# Shaping a minibinder against gamma-glutamylcyclotransferase

The target was a bacterial gamma-glutamylcyclotransferase, possibly a single domain of the full protein.

Target sequence: MKYFAYGSNMNIKRMEARGITFSNRLKACLFGYNLKFNKTSTQLTGQGYANIVREDSGLVEGVLYEITKEGLENLDKYEQYPFEYDRRLFSVRLTDGIDHMAHVYIAQAHKTADTLKPTRNYLSHLLRAQDLLSGDYMLKLSAQKTID

The starting minibinder, 93 residues long: GIMDEDPRTFEEFVAFLRRVLREARRLQREGTPESRREAVRILKQLLGKLFDQLDAIDEEAARDGGPSAAQAQADKRYLDLFAQIVIARIAIQ

Predicted starting complex, target first:
């Protein structure tokens, strides 16, 4: 099963710590969306988790994983699907220009707020995909304001 | 190669960071497509090692006999500045 990660699961160590087995891990892009840190946290007031928001000229860089059905079921638990995040099939593009349908978590609309910011630690999980992310995308991520 | 070094102390790690940054700048000044690709490769590896070192500082500070919380935080802020520098150099076209 194909799963597109654009948040903390881009960090391979996070996927491994969560026990999610994958047979492939590739750079992919989701067009027509922007990354925002507007998903409410159940852990820390004011903290925002990664989400995608529709934007016609937008681009989200991320990681395409090949995982098992069991892996996706376990991810559903971590993402608290369907209560916190919904899971939908989106078209993502690999570096060879070929599009693939992949499962993507998108925040439930009522679980978002515009006043949120990530912590530095949370943001660091996205930057730990430095092996796959473009330099320009990493620069934009590093400029993201944090609560701490 | 330069990326095979195994610094044992914080000071050795910072010296290692500075050597890799110097090599990346040399490669970028050289300006060939091959030298630019190599600069990005070693800078991305360096950023990975920076993140590993930040984790190691946290782990050491959590142990009895480790550095104080204040010292660990100071070391992490210093390394965070290097991470920003490394990211900026990766983004150079």
């Amino acid at each position: 099963m194909k799963y597109f990660a654009y948040g903390s699961n881009m960090n391979i160590k996070r996927m491994e710590a969560r026990g999610i087995t994958f047979s492939n891990r590739l750079k992919a892009c989701l067009f027509g969306y922007n990354l925002k840190f507007n998903k409410t946290s159940t852990q820390l007031t004011g903290q925002g988790y990664a989400n995608i928001v529709r934007e016609d000229s937008g681009l989200v860089e991320g990681v395409l994983y090949e995982i098992t059905k069991e892996g996706l079921e376990n991810l559903d638990k971590y993402e608290q699907y369907p209560f916190e995040y919904d899971r939908r099939l989106f078209s993502v593009r690999l570096t060879d220009g070929i599009d693939h349908m992949a499962h993507v978590y998108i925040a439930q609309a009522h679980k978002t707020a515009d006043t949120l910011k990530p912590t530095r630690n949370y943001l660091s999980h996205l930057l730990r995909a430095q092996d796959l992310l473009s330099g320009d995308y990493m620069l934009k991520l590093s400029a993201q304001k944090t609560i701490d | 190669g330069i990326m095979d070094e195994d610094p044992r102390t914080f000071e050795e790690f910072v010296a290692f960071l500075r050597r890799v940054l110097r090599e990346a700048r040399r490669l970028q000044r050289e300006g060939t497509p091959e030298s630019r690709r190599e600069a990005v490769r070693i800078l991305k590896q360096l950023l990975g090692k920076l993140f590993d070192q930040l984790d190691a500082i946290d782990e050491e500070a959590a142990r009895d006999g480790g550095p104080s919380a204040a010292q660990a935080q100071a070391d992490k802020r210093y390394l965070d500045l290097f991470a920003q520098i490394v990211i900026a150099r990766i983004a150079i076209q």

The target's site combined basic residues (Lys13, Arg120 and Arg128), a loop carrying Gln130 and Leu133, and a largely nonpolar helical patch around Leu127, Met138 and Leu139. The binder faced it with its second and third helices.

Every structure and binding outcome here was computed, and none was measured. Each step mutated the parent, meaning the best design up to that point.

## Around the Gln130 loop and the nonpolar patch

Step 1 changed Gly48 to Ser in binder helix 2, where the glycine had only grazed the target's Gln130. Compared with the parent, the variant ranked higher for predicted binding, and Ser48 was carried forward.

The serine also just brushed Gln130, but other binder residues adjusted. Asp55 gained a salt bridge to target Lys13, and Ile90 lost contact with target Met138. Lys44 traded its hydrogen bonds to the backbone of target Gln130 and Leu133 for one from its own backbone to Gln130. Replacing a flexible glycine may have steadied the helix.

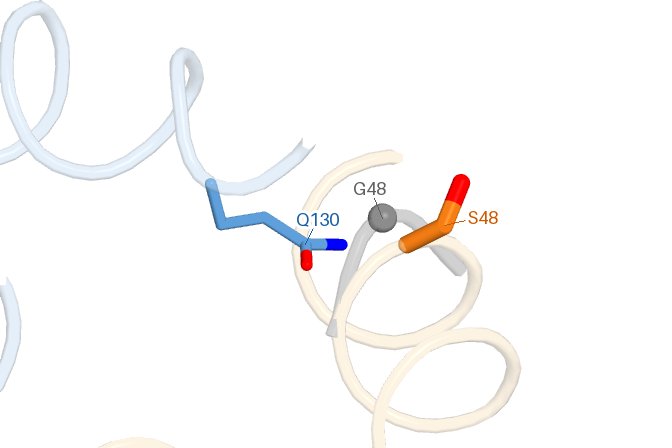
Gly48 to Ser beside target Gln130, with the old residue in gray, the new one in orange and the target in blue. Dashes in these pictures mark polar contacts in a single prediction; the description keeps to bonds found in a majority of the models.

Step 2 changed Ile87 to Leu in helix 3, where the isoleucine rested against the target's Leu127, Met138 and Ser142. This binder was predicted to underperform the parent by a wide margin and was dropped. It could not be placed reliably on the target. The two side chains are isomers, so the patch may have been sensitive to shape as well as hydrophobicity.

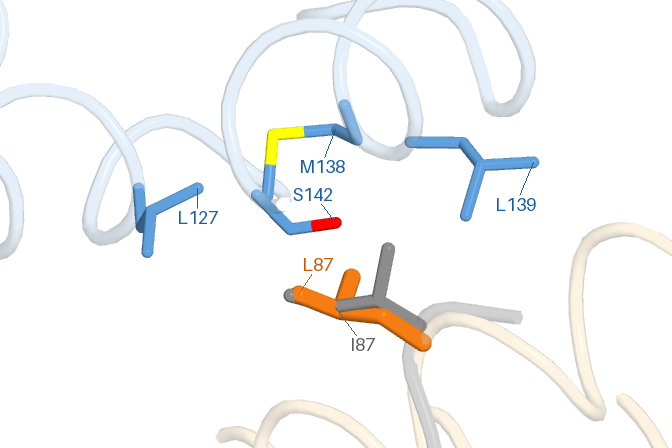
Ile87 to Leu, with target Leu127, Met138, Leu139 and Ser142.

Step 3 changed Leu47 to Ile, at a helix 2 position that lay against target Gln130. Modelled binding was much weaker, so the leucine stayed. Ile47 still touched Gln130, leaving the loss unexplained by contacts. One possibility is that a side chain branching next to the backbone sat poorly in this stretch of helix.

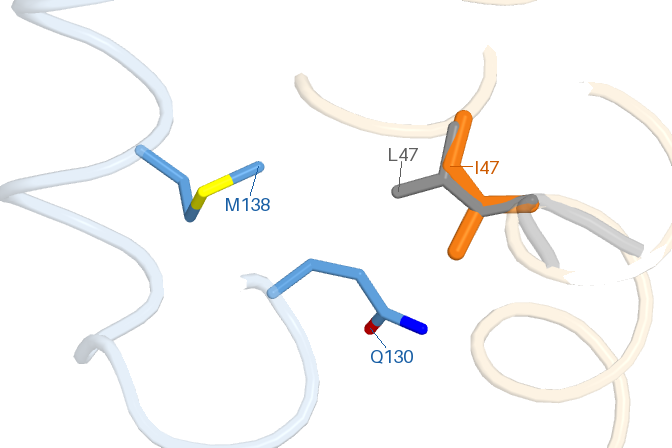
Leu47 to Ile, with target Gln130 and Met138.

## Facing Arg120, Lys13 and Arg128

Step 4 changed Asp80 to Glu in helix 3, where the aspartate had scarcely reached target Arg120. Of variant and parent, the variant was expected to bind tighter, and it became the new parent. Glu80 formed a salt bridge with Arg120, while binder Ile87 lost its contact with target Leu127. The extra methylene probably made it easier to bring the opposite charges together.

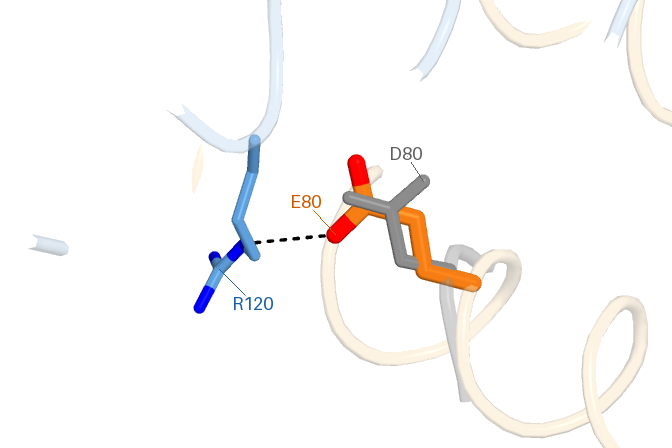
Asp80 to Glu opposite target Arg120.

Step 5 changed Asp55 to Leu in helix 2, replacing a residue that formed salt bridges with both Lys13 and Arg128 of the target. Set against the parent, the variant ranked far lower for computed binding and was discarded. Leu55 found no lasting partner. Binder Asp52 picked up a bridge to Arg128, but that apparently could not make up for removing a carboxylate from between two positive groups.

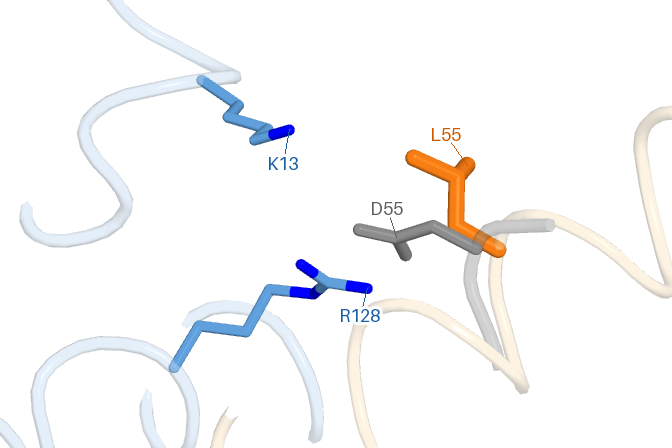
Asp55 to Leu, with target Lys13 and Arg128.

Step 6 combined Lys44 to Leu, Leu54 to Arg, Asp55 to Glu and Ala91 to Ser. In the parent, the backbone of Lys44 bonded to target Gln130, Leu54 grazed target Arg128, Asp55 held its salt bridges, and Ala91 in helix 3 sat against target Leu139. The resulting binder fell far short of the parent in the predictions, and none of the mutations was kept.

The binder shifted on the target. Leu44 lay against Gln130, Ser91 had no stable contact, and Glu55 paired with Arg128 but not Lys13. Arg54 ended up near target Arg120, where repulsion may have contributed, though no one mutation could be blamed.

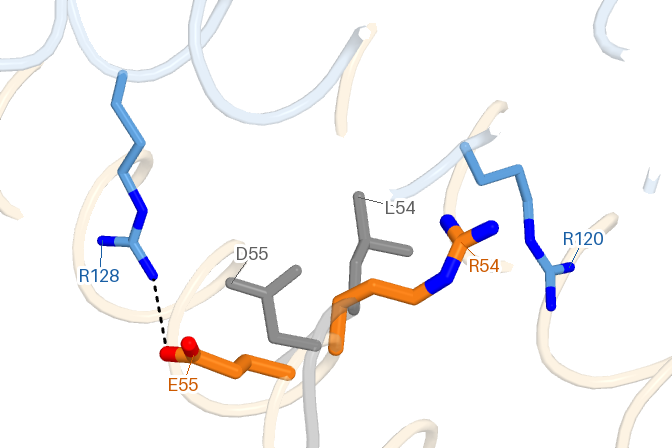
Asp55 to Glu and Leu54 to Arg near target Arg120 and Arg128, with the old binder superimposed on the new pose.

Step 7 changed Glu80 to Gln, exchanging the binder's salt-bridge partner for target Arg120 with a neutral amide of similar size. Predicted binding was weaker, and the glutamate remained. Gln80 still lay against Arg120, without the ionic pairing. Binder Arg77 stopped packing against that arginine, and binder Gln84 gained a hydrogen bond to the backbone of target Ser142. The comparison suggested that length alone did not account for the value of Glu80.

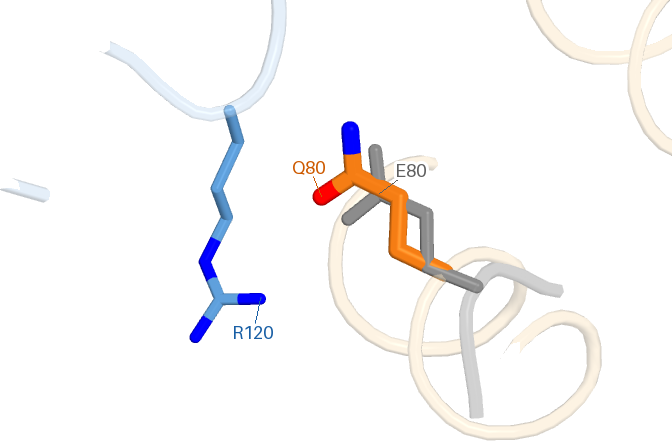
Glu80 to Gln beside target Arg120.

Step 8 paired Leu47 to Arg with Arg77 to Gln. Leu47 had rested on target Gln130, while Arg77 in helix 3 had leaned against target Arg120 despite their like charges. Between the two designs, the variant was expected to bind far more weakly, so the parent stood. No dependable pose emerged. Any relief of repulsion at position 77 seemed to be outweighed, whether by lost packing there or by the new charge at 47.

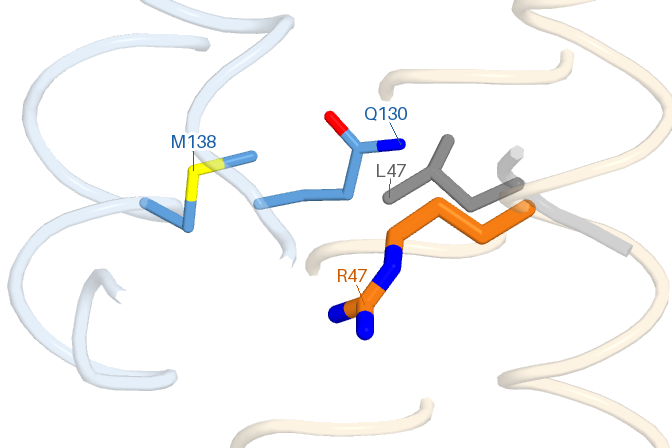
Leu47 to Arg, with target Gln130 and Met138.

Step 9 changed Glu80 to Lys, reversing the charge of the residue paired with target Arg120. Relative to the parent, this variant ranked much lower for predicted binding and was set aside. Its position on the target was uncertain. Lysine presumably turned attraction into repulsion, which fit the order at this position: glutamate first, neutral glutamine behind it, and lysine far behind.

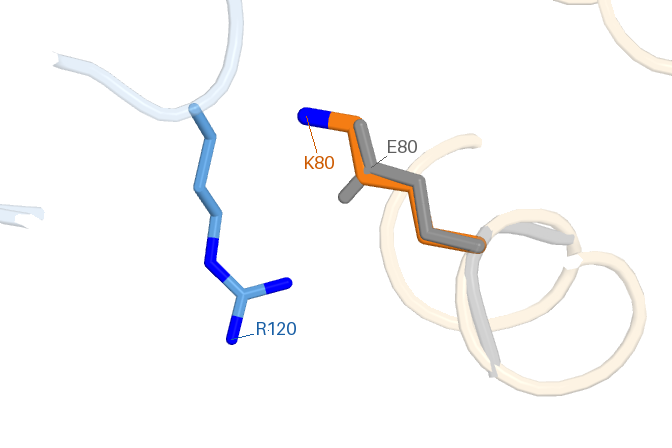
Glu80 to Lys opposite target Arg120.

## Along helix 2 and its neighbors

Step 10 made four mutations: Leu47 to His, Leu54 to Asn, Asp55 to Trp and Ala91 to Gly. On the target, Leu47 had contacted Gln130, Leu54 had brushed Arg128, Asp55 had bridged Lys13 and Arg128, and Ala91 had touched Leu139. This binder was modelled to trail the parent badly and went no further. With no trustworthy pose, the cause stayed open, although losing the charge at 55 was a plausible contributor given step 5.

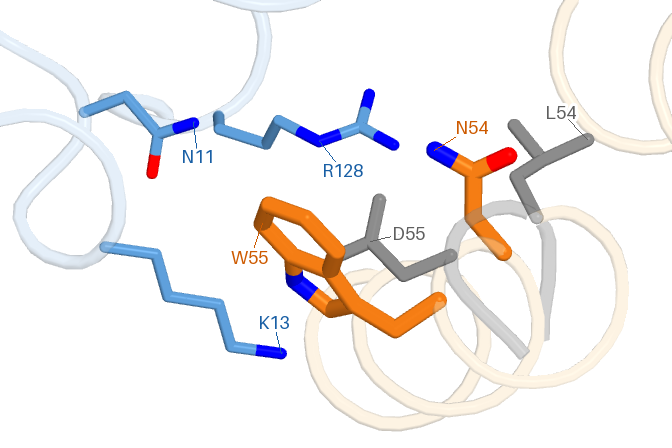
Asp55 to Trp and Leu54 to Asn near target Asn11, Lys13 and Arg128, with the variant superimposed on the parent's pose.

Step 11 changed Asp52 to Asn and Asp58 to Tyr, both in helix 2. Asp52 had formed a salt bridge with target Lys13, whereas Asp58 had no consistent contact. Computed binding was weaker, and both aspartates were retained. Asn52 only skimmed Lys13, and Tyr58 did not engage the target. The lost bridge was the likelier cause, but the mutations were not tested separately.

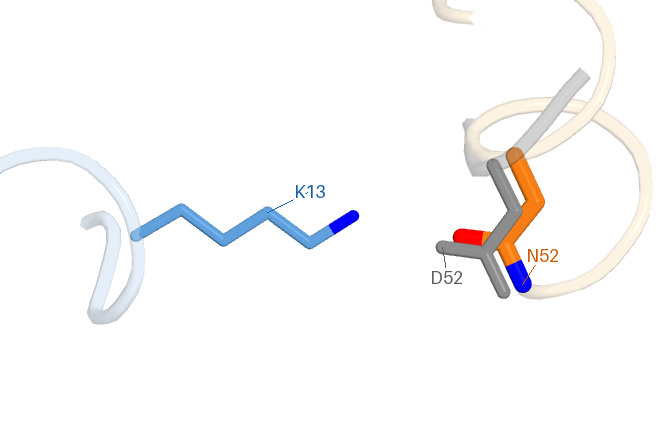
Asp52 to Asn beside target Lys13.

Step 12 changed Lys44 to Tyr, at the helix 2 position whose backbone bonded to target Gln130. In the comparison with the parent, the variant was predicted to bind much more weakly, and it was dropped. The hydrogen bond disappeared, and Tyr44 made only glancing contact with target Gln130 and Gly135. A rigid ring may have suited this polar loop less well than a long, flexible, charged chain.

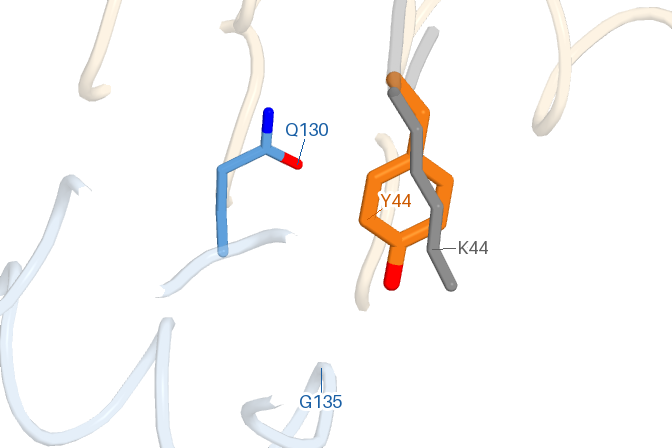
Lys44 to Tyr, with target Gln130 and Gly135.

Step 13 combined Lys44 to Arg with Gln84 to Lys. Lys44 had its backbone bond to target Gln130, and Gln84 in helix 3 lightly touched target Ser142. Judged against the parent, the variant ranked higher for modelled binding, and both mutations were carried forward.

Arg44 kept the backbone bond and added hydrogen bonds to Gln130 itself and to the target backbone at Gln130 and Leu133. Lys84 remained at the edge of Ser142. Arginine's guanidinium group can donate several hydrogen bonds at once, which made it a plausible source of the gain, though neither mutation was tried alone.

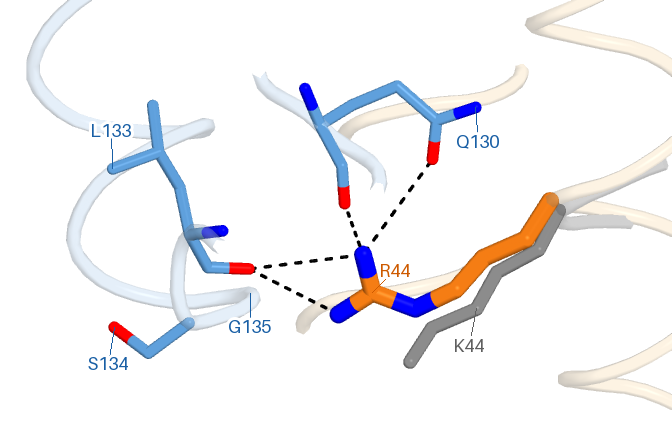
Lys44 to Arg, with target Gln130, Leu133, Ser134 and Gly135.

## Across both contact helices

Step 14 introduced Arg8 to Gln, Leu47 to Met, Gln73 to Asp and Tyr78 to Arg. Arg8, in a binder loop, and Tyr78, in helix 3, had no persistent target contacts. Leu47 lay against target Gln130, and Gln73 in helix 3 just reached target Arg120. This binder was predicted to outbind the parent and replaced it.

Asp73 formed a salt bridge with Arg120, joining Glu80 there. Met47 preserved the contact with Gln130, positions 8 and 78 stayed uninvolved, and binder Phe51 lost a hydrogen bond from its backbone to target Arg128. The added acid offered a reasonable explanation, but the gain belonged to the four mutations as a group.

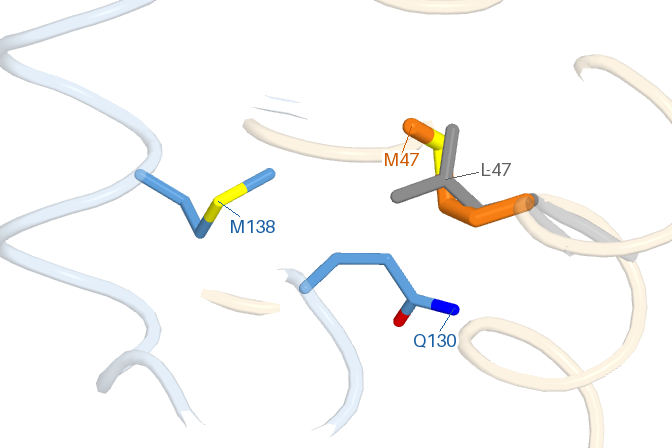
Leu47 to Met, with target Gln130 and Met138.

Step 15 paired Glu80 to Asp with Ile87 to Leu. Glu80 had bridged to target Arg120, and Ile87 by then rested on target Met138, Leu139 and Ser142. Expected binding was weaker, leaving the parent in place.

Asp80 did manage a salt bridge in this setting, but Leu87 touched only Met138. Binder Lys84 settled against Ser142, while binder Ala91 lost contact with target Gly135. Thinner nonpolar packing may have mattered, and each new residue had also been the less favored choice in steps 2 and 4.

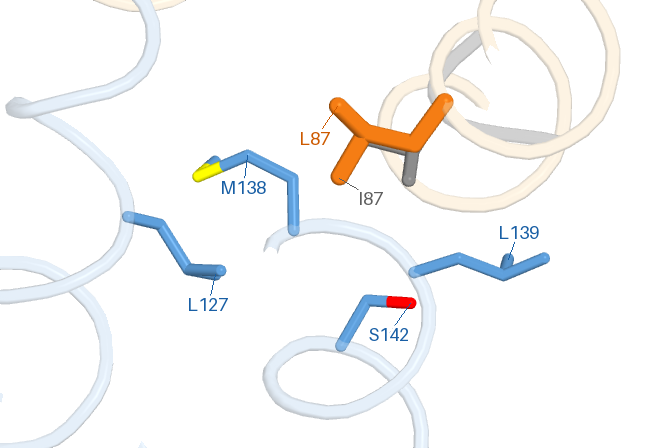
Ile87 to Leu among target Leu127, Met138, Leu139 and Ser142.

Step 16 combined Phe51 to Trp, Leu54 to Ile, Arg77 to Ile and Ile87 to Lys. Phe51 in helix 2 had covered target Leu127 and Arg128, Leu54 had grazed Arg128, Arg77 had leaned on target Arg120, and Ile87 had sat on the nonpolar patch. Next to the parent, the variant was predicted to bind far more weakly, and it was not kept.

The binder adopted a different pose. Trp51 touched target Ser124 as well as Leu127 and Arg128, neither new isoleucine held a contact, and Lys87 retained only target Leu139. A charge on the nonpolar patch and a bulkier ring at 51 could each have displaced the binder.

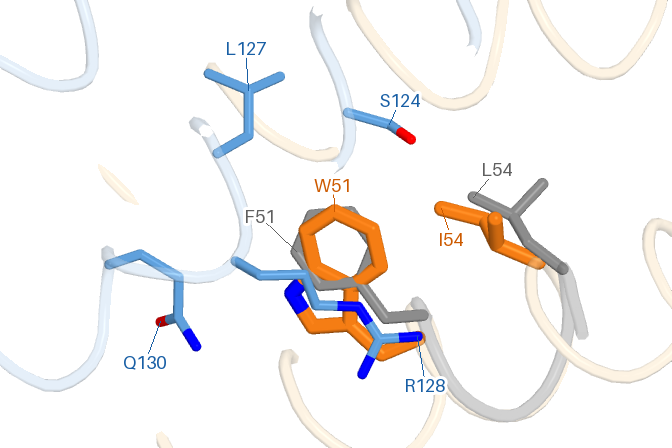
Phe51 to Trp and Leu54 to Ile, with target Ser124, Leu127, Arg128 and Gln130.

## The whole interface

The best design came from step 14. It ranked far above the start for predicted binding, with a confidently modelled interface. It carried Arg8 to Gln, Lys44 to Arg, Leu47 to Met, Gly48 to Ser, Gln73 to Asp, Tyr78 to Arg, Asp80 to Glu and Gln84 to Lys.

Final sequence: GIMDEDPQTFEEFVAFLRRVLREARRLQREGTPESRREAVRILRQLMSKLFDQLDAIDEEAARDGGPSAAQADADKRRLELFAKIVIARIAIQ

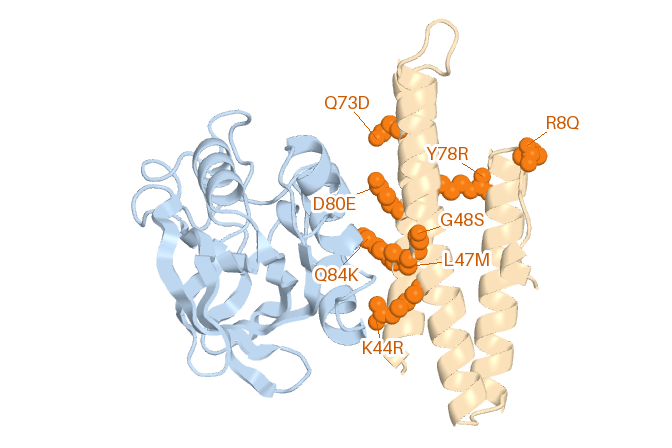
The final complex, with the target in pale blue, the binder in pale orange and the side chains that differ from the start as orange spheres.

The predictions favored binder acids opposite the target's basic residues: Asp52 at Lys13, Asp55 between Lys13 and Arg128, and Asp73 and Glu80 at Arg120. Single mutations supported this most directly at positions 55 and 80. Beside the target's Gln130 loop, they favored a long hydrogen-bond donor such as arginine at binder position 44, leucine or methionine at 47, and serine over glycine at 48.

The favored nonpolar contacts placed binder Phe51 on target Leu127 and Arg128, Ile87 on Met138 and Leu139, and little Ala91 against Gly135 and Leu139, although positions 51 and 91 were never varied alone. The predictions argued against removing the interface acids, putting a positive charge at 80, or placing tyrosine at 44. They also warned against treating leucine and isoleucine as interchangeable: position 47 preferred leucine, while position 87 preferred isoleucine.